# Antibody mutations against the Leptospira hemin receptor

The antibody Fv studied here covers a mostly helical surface of the hemin receptor from Leptospira, where acidic and basic side chains lie alongside a small nonpolar patch. All structures and outcomes below are computed, and none has been confirmed by experiment.

Target sequence: MALGNEEIELVRASFEKVYTNKDEVAALFYSKLFELEPSYKSLFKGDMNEQGRKLMLMLRTLVSGLGDLANLVPVIQDMGKRHVKYGVQSKDYDVVGAALLATLQQGLGAEFTPKLRGLWTDIYQIVAKTAIEGSQQ

Starting design: VH: QVQLQQWGAGLLKPSETLSLTCAVYGGSLSRYAWSWIRQPPGKGLEWIGEIVSSGNTDYNPSLKSRVTMSVDTSKNQFSLKVSSVTAADTAVYFCARAVLREPYIDVWGKGTTVTVSS VL: QSVLTQPPSASGTPGQRVSISCSGSSSNIGAILVWWYQQLPGTAPKLLIFNNNNRPSGVPDRFSGSKSGTSASLAISGLRSEDEADYYCAATDFDLVMVVFGTGTKVTVL

Computed backbone of the complex, before any changes:
Amino acid sequence: MALGNEEIELVRASFEKVYTNKDEVAALFYSKLFELEPSYKSLFKGDMNEQGRKLMLMLRTLVSGLGDLANLVPVIQDMGKRHVKYGVQSKDYDVVGAALLATLQQGLGAEFTPKLRGLWTDIYQIVAKTAIEGSQQ
Amino acid sequence: QVQLQQWGAGLLKPSETLSLTCAVYGGSLSRYAWSWIRQPPGKGLEWIGEIVSSGNTDYNPSLKSRVTMSVDTSKNQFSLKVSSVTAADTAVYFCARAVLREPYIDVWGKGTTVTVSS
Amino acid sequence: QSVLTQPPSASGTPGQRVSISCSGSSSNIGAILVWWYQQLPGTAPKLLIFNNNNRPSGVPDRFSGSKSGTSASLAISGLRSEDEADYYCAATDFDLVMVVFGTGTKVTVL
Repeated sequence: MALGNEEIELVRASFEKVYTNKDEVAALFYSKLFELEPSYKSLFKGDMNEQGRKLMLMLRTLVSGLGDLANLVPVIQDMGKRHVKYGVQSKDYDVVGAALLATLQQGLGAEFTPKLRGLWTDIYQIVAKTAIEGSQQ
Repeated sequence: QVQLQQWGAGLLKPSETLSLTCAVYGGSLSRYAWSWIRQPPGKGLEWIGEIVSSGNTDYNPSLKSRVTMSVDTSKNQFSLKVSSVTAADTAVYFCARAVLREPYIDVWGKGTTVTVSS
Repeated sequence: QSVLTQPPSASGTPGQRVSISCSGSSSNIGAILVWWYQQLPGTAPKLLIFNNNNRPSGVPDRFSGSKSGTSASLAISGLRSEDEADYYCAATDFDLVMVVFGTGTKVTVL
């Protein structure tokens, strides 16, 4: 994937708008996730508010590192390894991606243009592939 | 050019509530995250928490039970309260701006010295 | 409370190079970007380095940062008397969900 500086700024700007309402965005993400796959509720045994804060912090970190994705590979691989202990498998990343894109669509409304959706999809696919590689180590 | 001006009571007795306010000039609350950091005399920096313009917060887990942050968008201000203070809460308290898309702090207030009597 | 460890002091003569280490863990430096702050005596900290090795506008290029594994380093080349200050590394810790600062290093110019 070749993200230019203009594309990176579009993604970062959209994330800033979403982060302003991060608790609601995180809650929306989990709502979308559990609508797509109700069985996932049993994987989250702790405080969902704390899980939401961790999710939003990880997204913030990923967005901040878009200019040099090679530096993020160890971070993303380690994330993949940690999720194995919660029973997350490679196929689950498709459901997570669908939930993320649905969350962004609702959170950004008309500002979630086809171009911006494509950029977020491409980024998510790289992250998911890298996390799956980390989980298989 | 953004500037932060902070104020609040500087001398407290044990068990009182610390209350500090930070006003933002030359910018809007909505484009950044807003933090409080403290520094005990002769010691290092301790992050207290951050708040975004919606009122959503993240707090240092060791302080979370005693800390409340708030925003007042009509005044372009954000505030910190720390309940049940002890001498261990004596410090210089800084308000600060954090970059919203990245978690680093790029603008600091001048600090407010708070002393809790022993 | 601090999870990032720095040497308490470092010194050099004008013109020398001084390096400051910052040791963390897989939940912070090993997993995320590192920042550095300069705190002159009696003042608030000031951003010196962000995202491991980037300088904000106005920071001289004699300040540089690097990161490897769970450790980071700030280097000051061409040391000047105005560099005498306390220096703090910082990172986000994913387990604690907070910003963590290093223990601080006082740089003295001899």

HC and LC mark the antibody's heavy and light chains, each numbered sequentially rather than by an antibody scheme. Residues without a chain label belong to the target.

At the start, CDR-H2 meets Y19 through D23, CDR-H3 spans E16 and R60, and CDR-L3 covers L57, M58 and T61. Each trial makes one mutation in the parent sequence, meaning the best design so far.

## HC V99R

HC V99 in CDR-H3 hydrogen-bonds to R60 through its backbone. What does arginine do here?

Predicted binding is stronger, and the mutation is carried forward. The backbone bond remains, and neighboring HC L100 gains contact with T20. Arginine makes no new contact of its own in this model, so the benefit may come from how the loop settles.

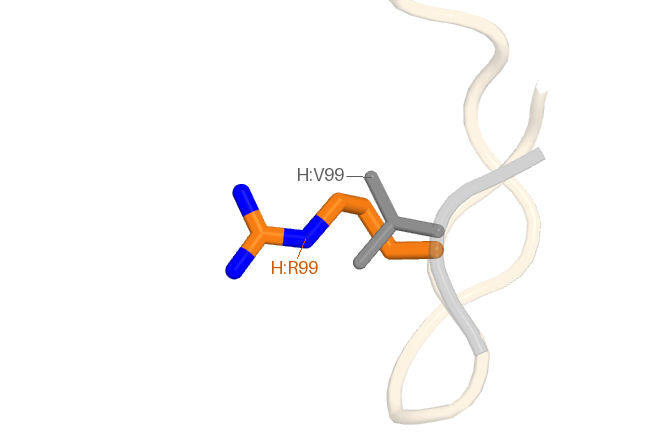
HC V99R, with no target residue near enough to draw; close-ups show the old side chain in gray, the new in orange and target residues in blue. Here and below, any dashes link polar atoms that lie close in one sampled model; the description keeps to bonds found in a majority of the models.

## HC L100N

HC L100 rests against E16 and T20, with its backbone bonded to R60. How does a polar side chain of similar size fare?

The modelled interaction gets stronger, so asparagine joins the parent sequence. It keeps the R60 bond, lies against E16 and Y19, and hydrogen-bonds to T20 and the E16 backbone. Nearby, HC R31 gains contact with E16, HC E50 with Y19 and HC V52 with K22. The amide probably helps by satisfying polar groups that leucine can only cover.

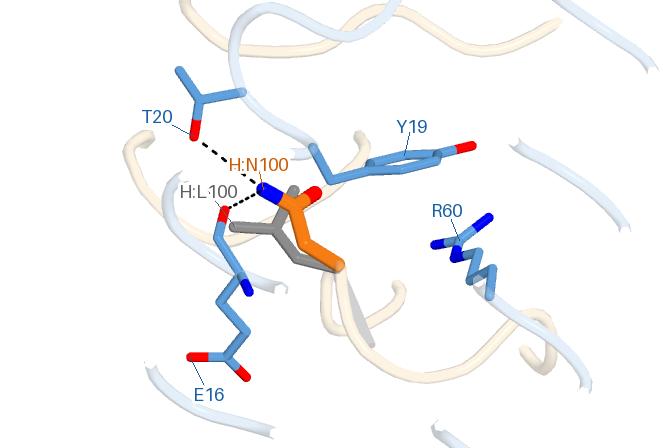
HC L100N beside target E16, Y19, T20 and R60.

## LC D93G

LC D93 in CDR-L3 only grazes L57. What follows when its side chain is removed?

Predicted binding is much weaker, and the mutation is dropped. The variant cannot be placed reliably on the target, so contacts do not explain the loss. Aspartate may support the loop's shape, or glycine may make it too flexible.

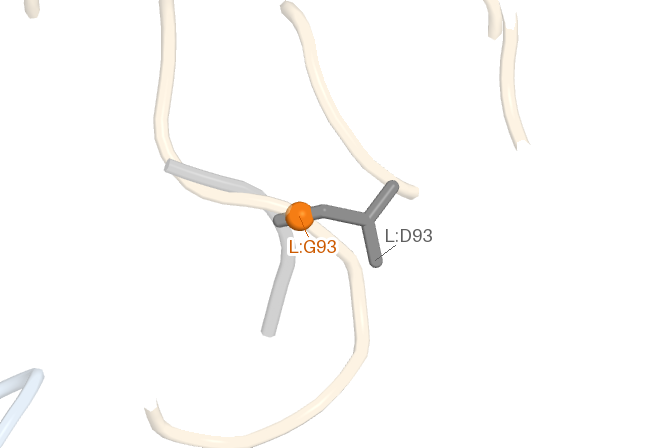
LC D93G laid onto the parent's pose, with no target residue near enough to draw.

## LC I32G

LC I32 in CDR-L1 leans on T61. How does glycine compare?

This trial strengthens the modelled interaction, and glycine is kept. It has only faint contact with T61 and V75, but LC N52 gains a hydrogen bond to N71, and HC E102 trades its packing against S64 for a hydrogen bond. Removing the branched side chain may let the surrounding loops fit better.

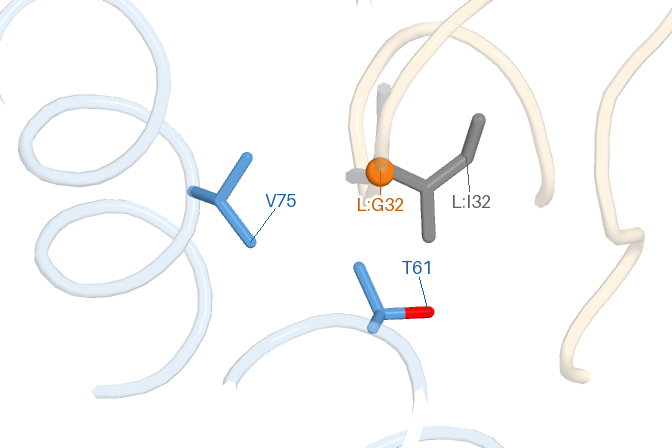
LC I32G with target T61 and V75.

## LC N51R

LC N51 in CDR-L2 hydrogen-bonds to S64 and, through its own backbone, to N71. What does a long, positive side chain change?

Predicted binding is about the same, and the parent sequence stands. Arginine keeps the links to N71 and the S64 backbone and forms a salt bridge with D68. It also loses the bond to the S64 side chain and approaches positive R12, which may offset the gain.

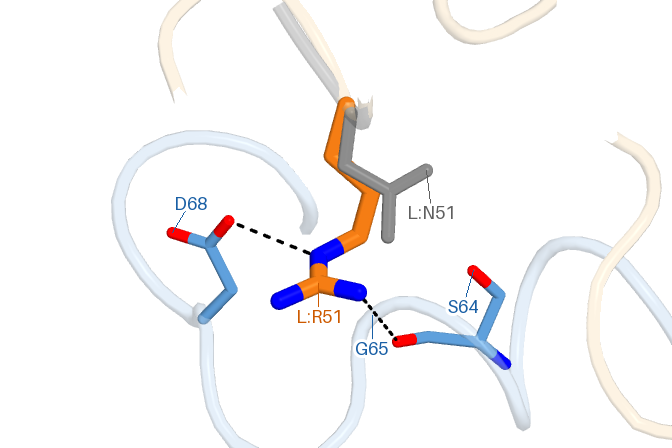
LC N51R near target S64, G65 and D68.

## LC V97L

LC V97 in CDR-L3 sits against R53, K54 and L57. Does an extra carbon matter?

The modelled interaction hardly changes, so valine stays. Leucine contacts target E50, K54 and L57, while LC D95 gains a salt bridge with K54 and LC L33 leaves V75. Either aliphatic side chain seems adequate here.

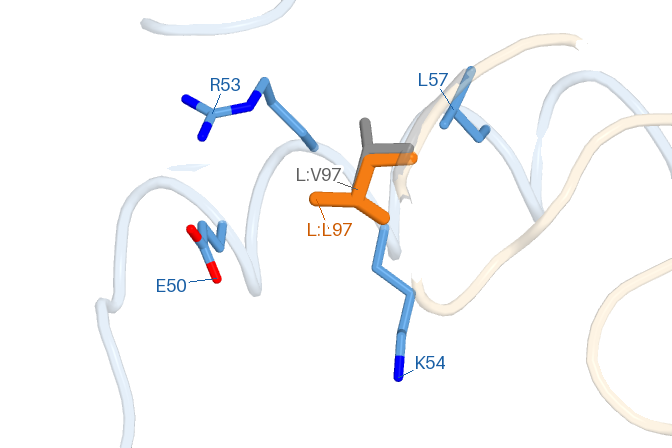
LC V97L against target E50, R53, K54 and L57.

## HC R101E

HC R101 in CDR-H3 forms salt bridges with E9 and E16 and lies along R12. What happens when its charge is reversed?

There is little change in predicted binding, and arginine is retained. Glutamate loses those bridges and sits near negative E16, but it still contacts R12, which now pairs with HC E102. Because this patch carries both charges, one pairing may compensate for another.

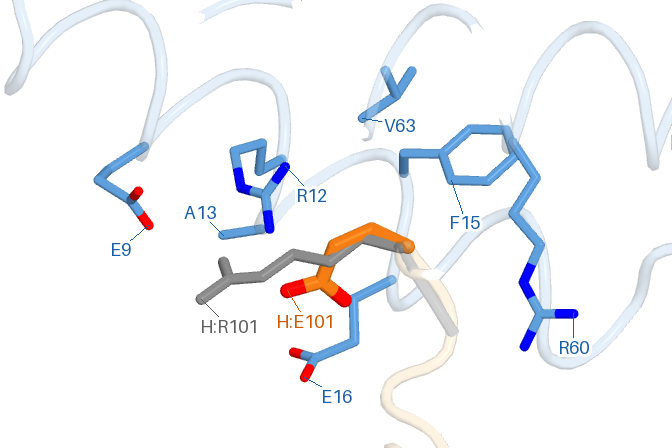
HC R101E among target residues including E9, R12, E16 and R60.

## HC D58T

HC D58 in CDR-H2 makes salt bridges with K22 and R53. How does neutral threonine do?

The modelled interaction holds about level, and the mutation is not adopted. Threonine hydrogen-bonds to K22 and stays against R53, which gains a bond to the HC T57 backbone. These neutral bonds may stand in for the charge pairs.

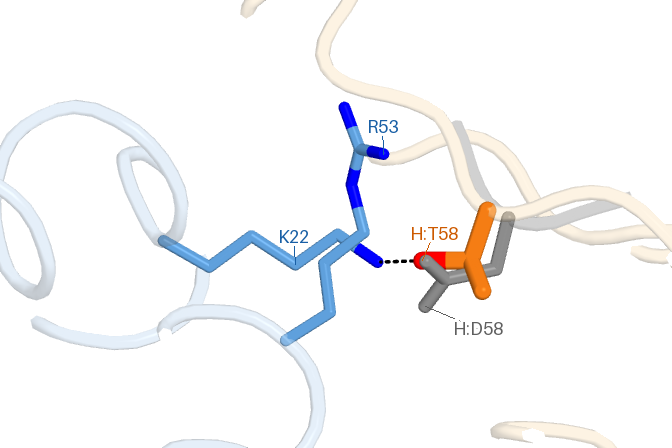
HC D58T with target K22 and R53.

## HC V52P

HC V52 in CDR-H2 nestles against Y19, T20 and K22. What is the effect of proline's ring?

Predicted binding stays much as it is, and valine remains. Proline covers the same residues, suggesting that either compact nonpolar side chain fits. Nearby bonds rearrange: HC N56, for example, exchanges the K22 and D23 backbone for E24.

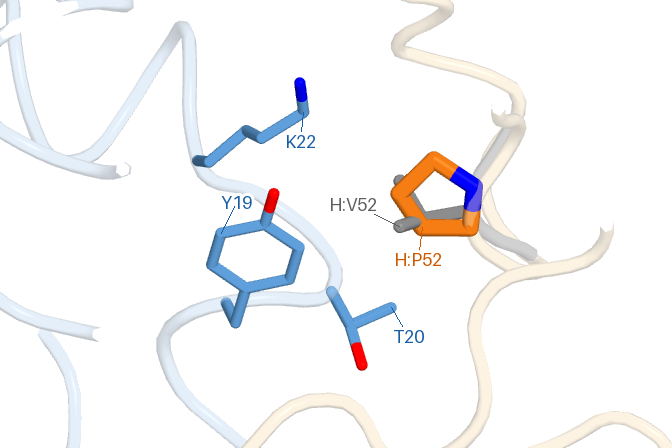
HC V52P against target Y19, T20 and K22.

## HC N56D

HC N56 in CDR-H2 hydrogen-bonds to the backbone of K22 and D23. Does a negative charge make a difference?

No clear change appears in the modelled interaction, so asparagine stays. Aspartate keeps those bonds despite lying near negative D23. Reaching the target's backbone may matter more here than charge.

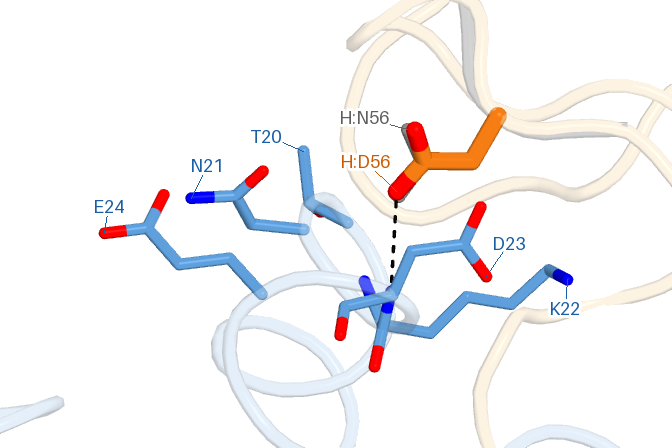
HC N56D beside target T20 through E24.

## LC S26R

LC S26 in CDR-L1 has no consistent contact with the target. What comes of a longer side chain?

Predicted binding is essentially unchanged, and serine is kept. The new residue bonds to R82 through its backbone, while HC E50 loses its salt bridge with K22. The added charge appears to find no partner.

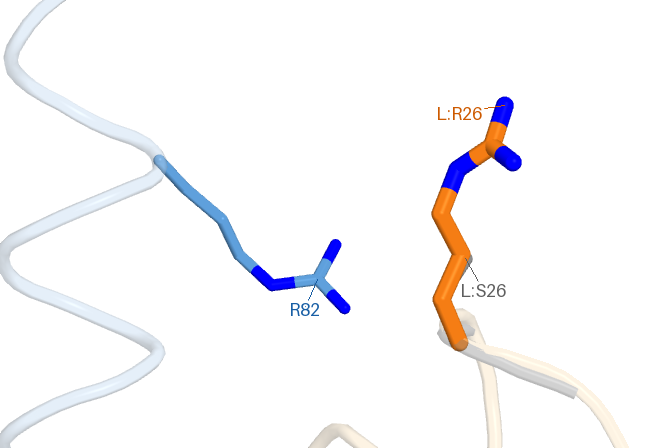
LC S26R near target R82.

## HC T57Q

HC T57 in CDR-H2 only brushes K22 and R53. How does glutamine compare?

The modelled interaction is comparable, leaving the parent sequence in place. Glutamine skims K22, D23 and R53, and the bridge from HC E50 to K22 is lost. Neither side chain seems to engage the target closely enough to matter.

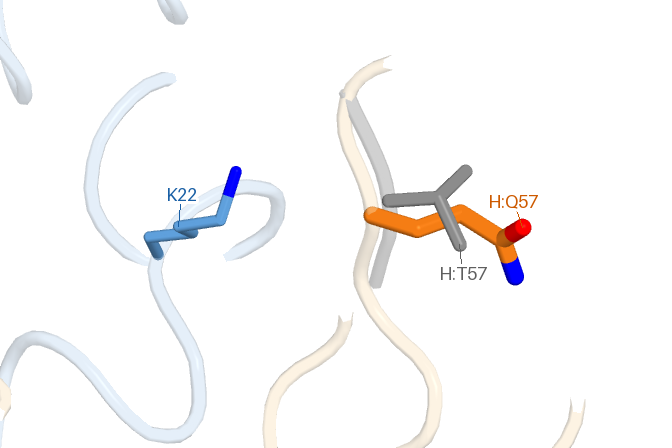
HC T57Q near target K22.

## LC N54M

LC N54 in CDR-L2 hydrogen-bonds to D68. What does nonpolar methionine do there?

It leaves predicted binding about level and is not carried forward. Methionine makes only slight contact with D68, and LC N52 loses its bond to N71. These bonds may contribute little, perhaps because water can replace them.

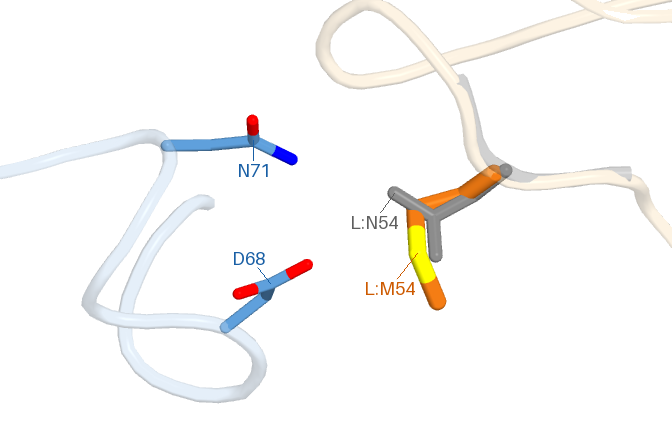
LC N54M with target D68 and N71.

## LC F94I

LC F94 in CDR-L3 covers L57, M58 and T61. What happens without the aromatic ring?

The modelled interaction is roughly as strong, and phenylalanine stays. Isoleucine keeps only L57, and some contacts elsewhere lapse, but HC R101 gains a backbone bond with S64. That shift may compensate, or covering L57 may be enough.

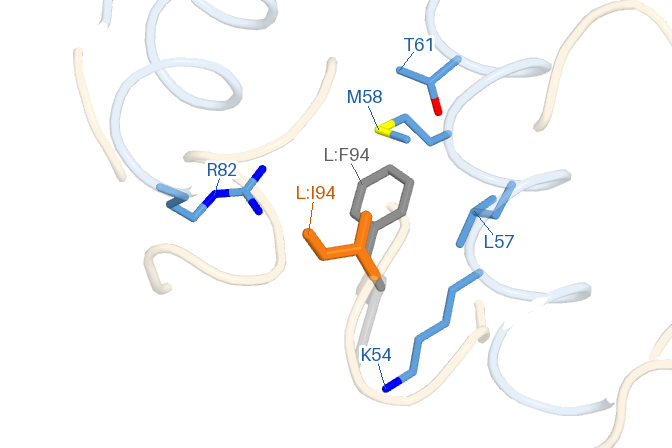
LC F94I among target K54, L57, M58, T61 and R82.

## HC R31K

HC R31 in CDR-H1 lies against E16 and K17. Does the type of positive side chain matter?

Predicted binding scarcely moves, so arginine remains. Lysine has only glancing contact with E16 and T20, which suggests that arginine's closer fit adds little.

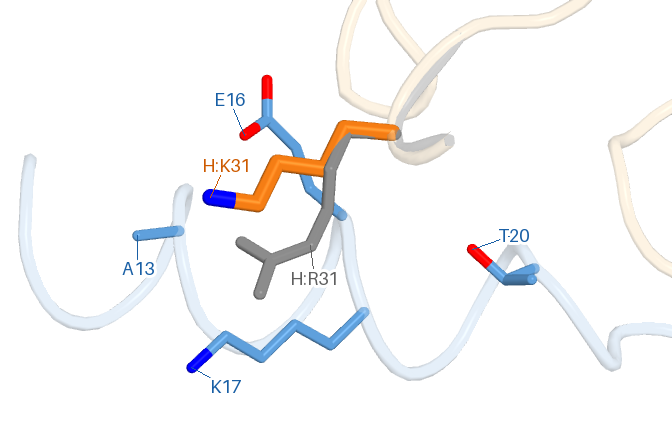
HC R31K near target A13, E16, K17 and T20.

## LC G30S

LC G30 in CDR-L1 just reaches D78. What does a small polar side chain do?

The modelled interaction is about the same, and glycine is retained. Serine lightly meets V75 and D78, while LC L33 loses contact with V75. There seems to be room for the hydroxyl, but it finds no bonding partner on the target.

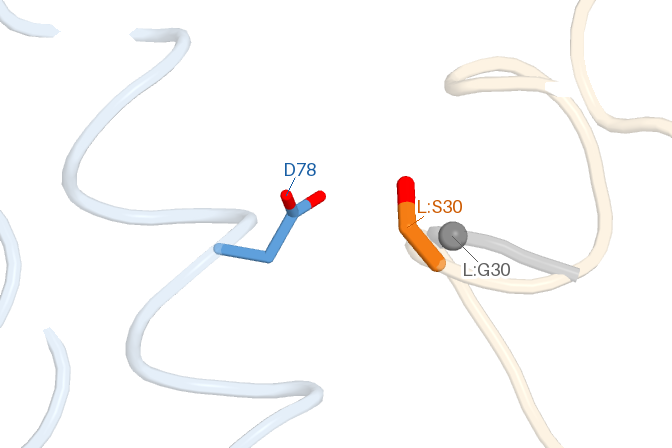
LC G30S near target D78.

## HC V99R, HC L100N and LC I32G together

The best design of the series carries these three mutations. Its predicted binding is much stronger than that of the starting design, and its interface is modelled with confidence.

Final design: VH: QVQLQQWGAGLLKPSETLSLTCAVYGGSLSRYAWSWIRQPPGKGLEWIGEIVSSGNTDYNPSLKSRVTMSVDTSKNQFSLKVSSVTAADTAVYFCARARNREPYIDVWGKGTTVTVSS VL: QSVLTQPPSASGTPGQRVSISCSGSSSNIGAGLVWWYQQLPGTAPKLLIFNNNNRPSGVPDRFSGSKSGTSASLAISGLRSEDEADYYCAATDFDLVMVVFGTGTKVTVL

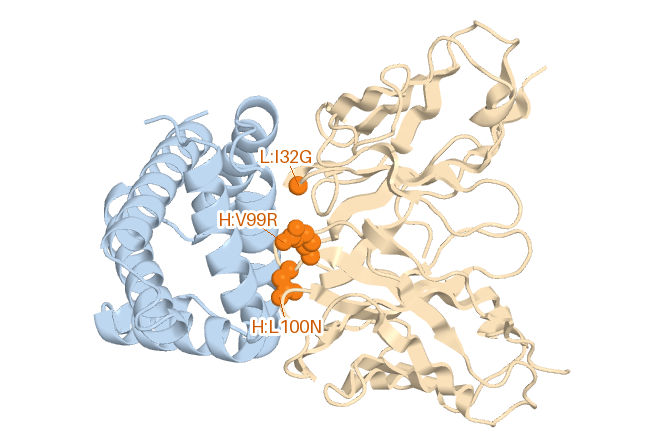
The final complex, with the target pale blue, the antibody pale orange and the side chains that differ from the start as orange spheres.

## What this target wants from a binder

In CDR-H3, the predictions favor asparagine at HC 100, bonding to T20 and the E16 backbone, and arginine at HC 99, which pairs with E16 in the final model. The loop's backbone holds R60, as does HC E50, which no trial varies. In CDR-H2, they accept a compact nonpolar residue at HC 52 and either neutral or acidic hydrogen-bonding side chains at HC 56 and HC 58.

On the light chain, the predictions favor glycine over isoleucine at LC 32. The nonpolar residues tried at LC 94 and LC 97 all cover L57, while the CDR-L2 asparagines meet S64, D68 and N71. Extra salt bridges alone do not reliably strengthen predicted binding.

The change to avoid is glycine at LC 93, where the predictions strongly favor keeping aspartate even though it has little direct contact with the target.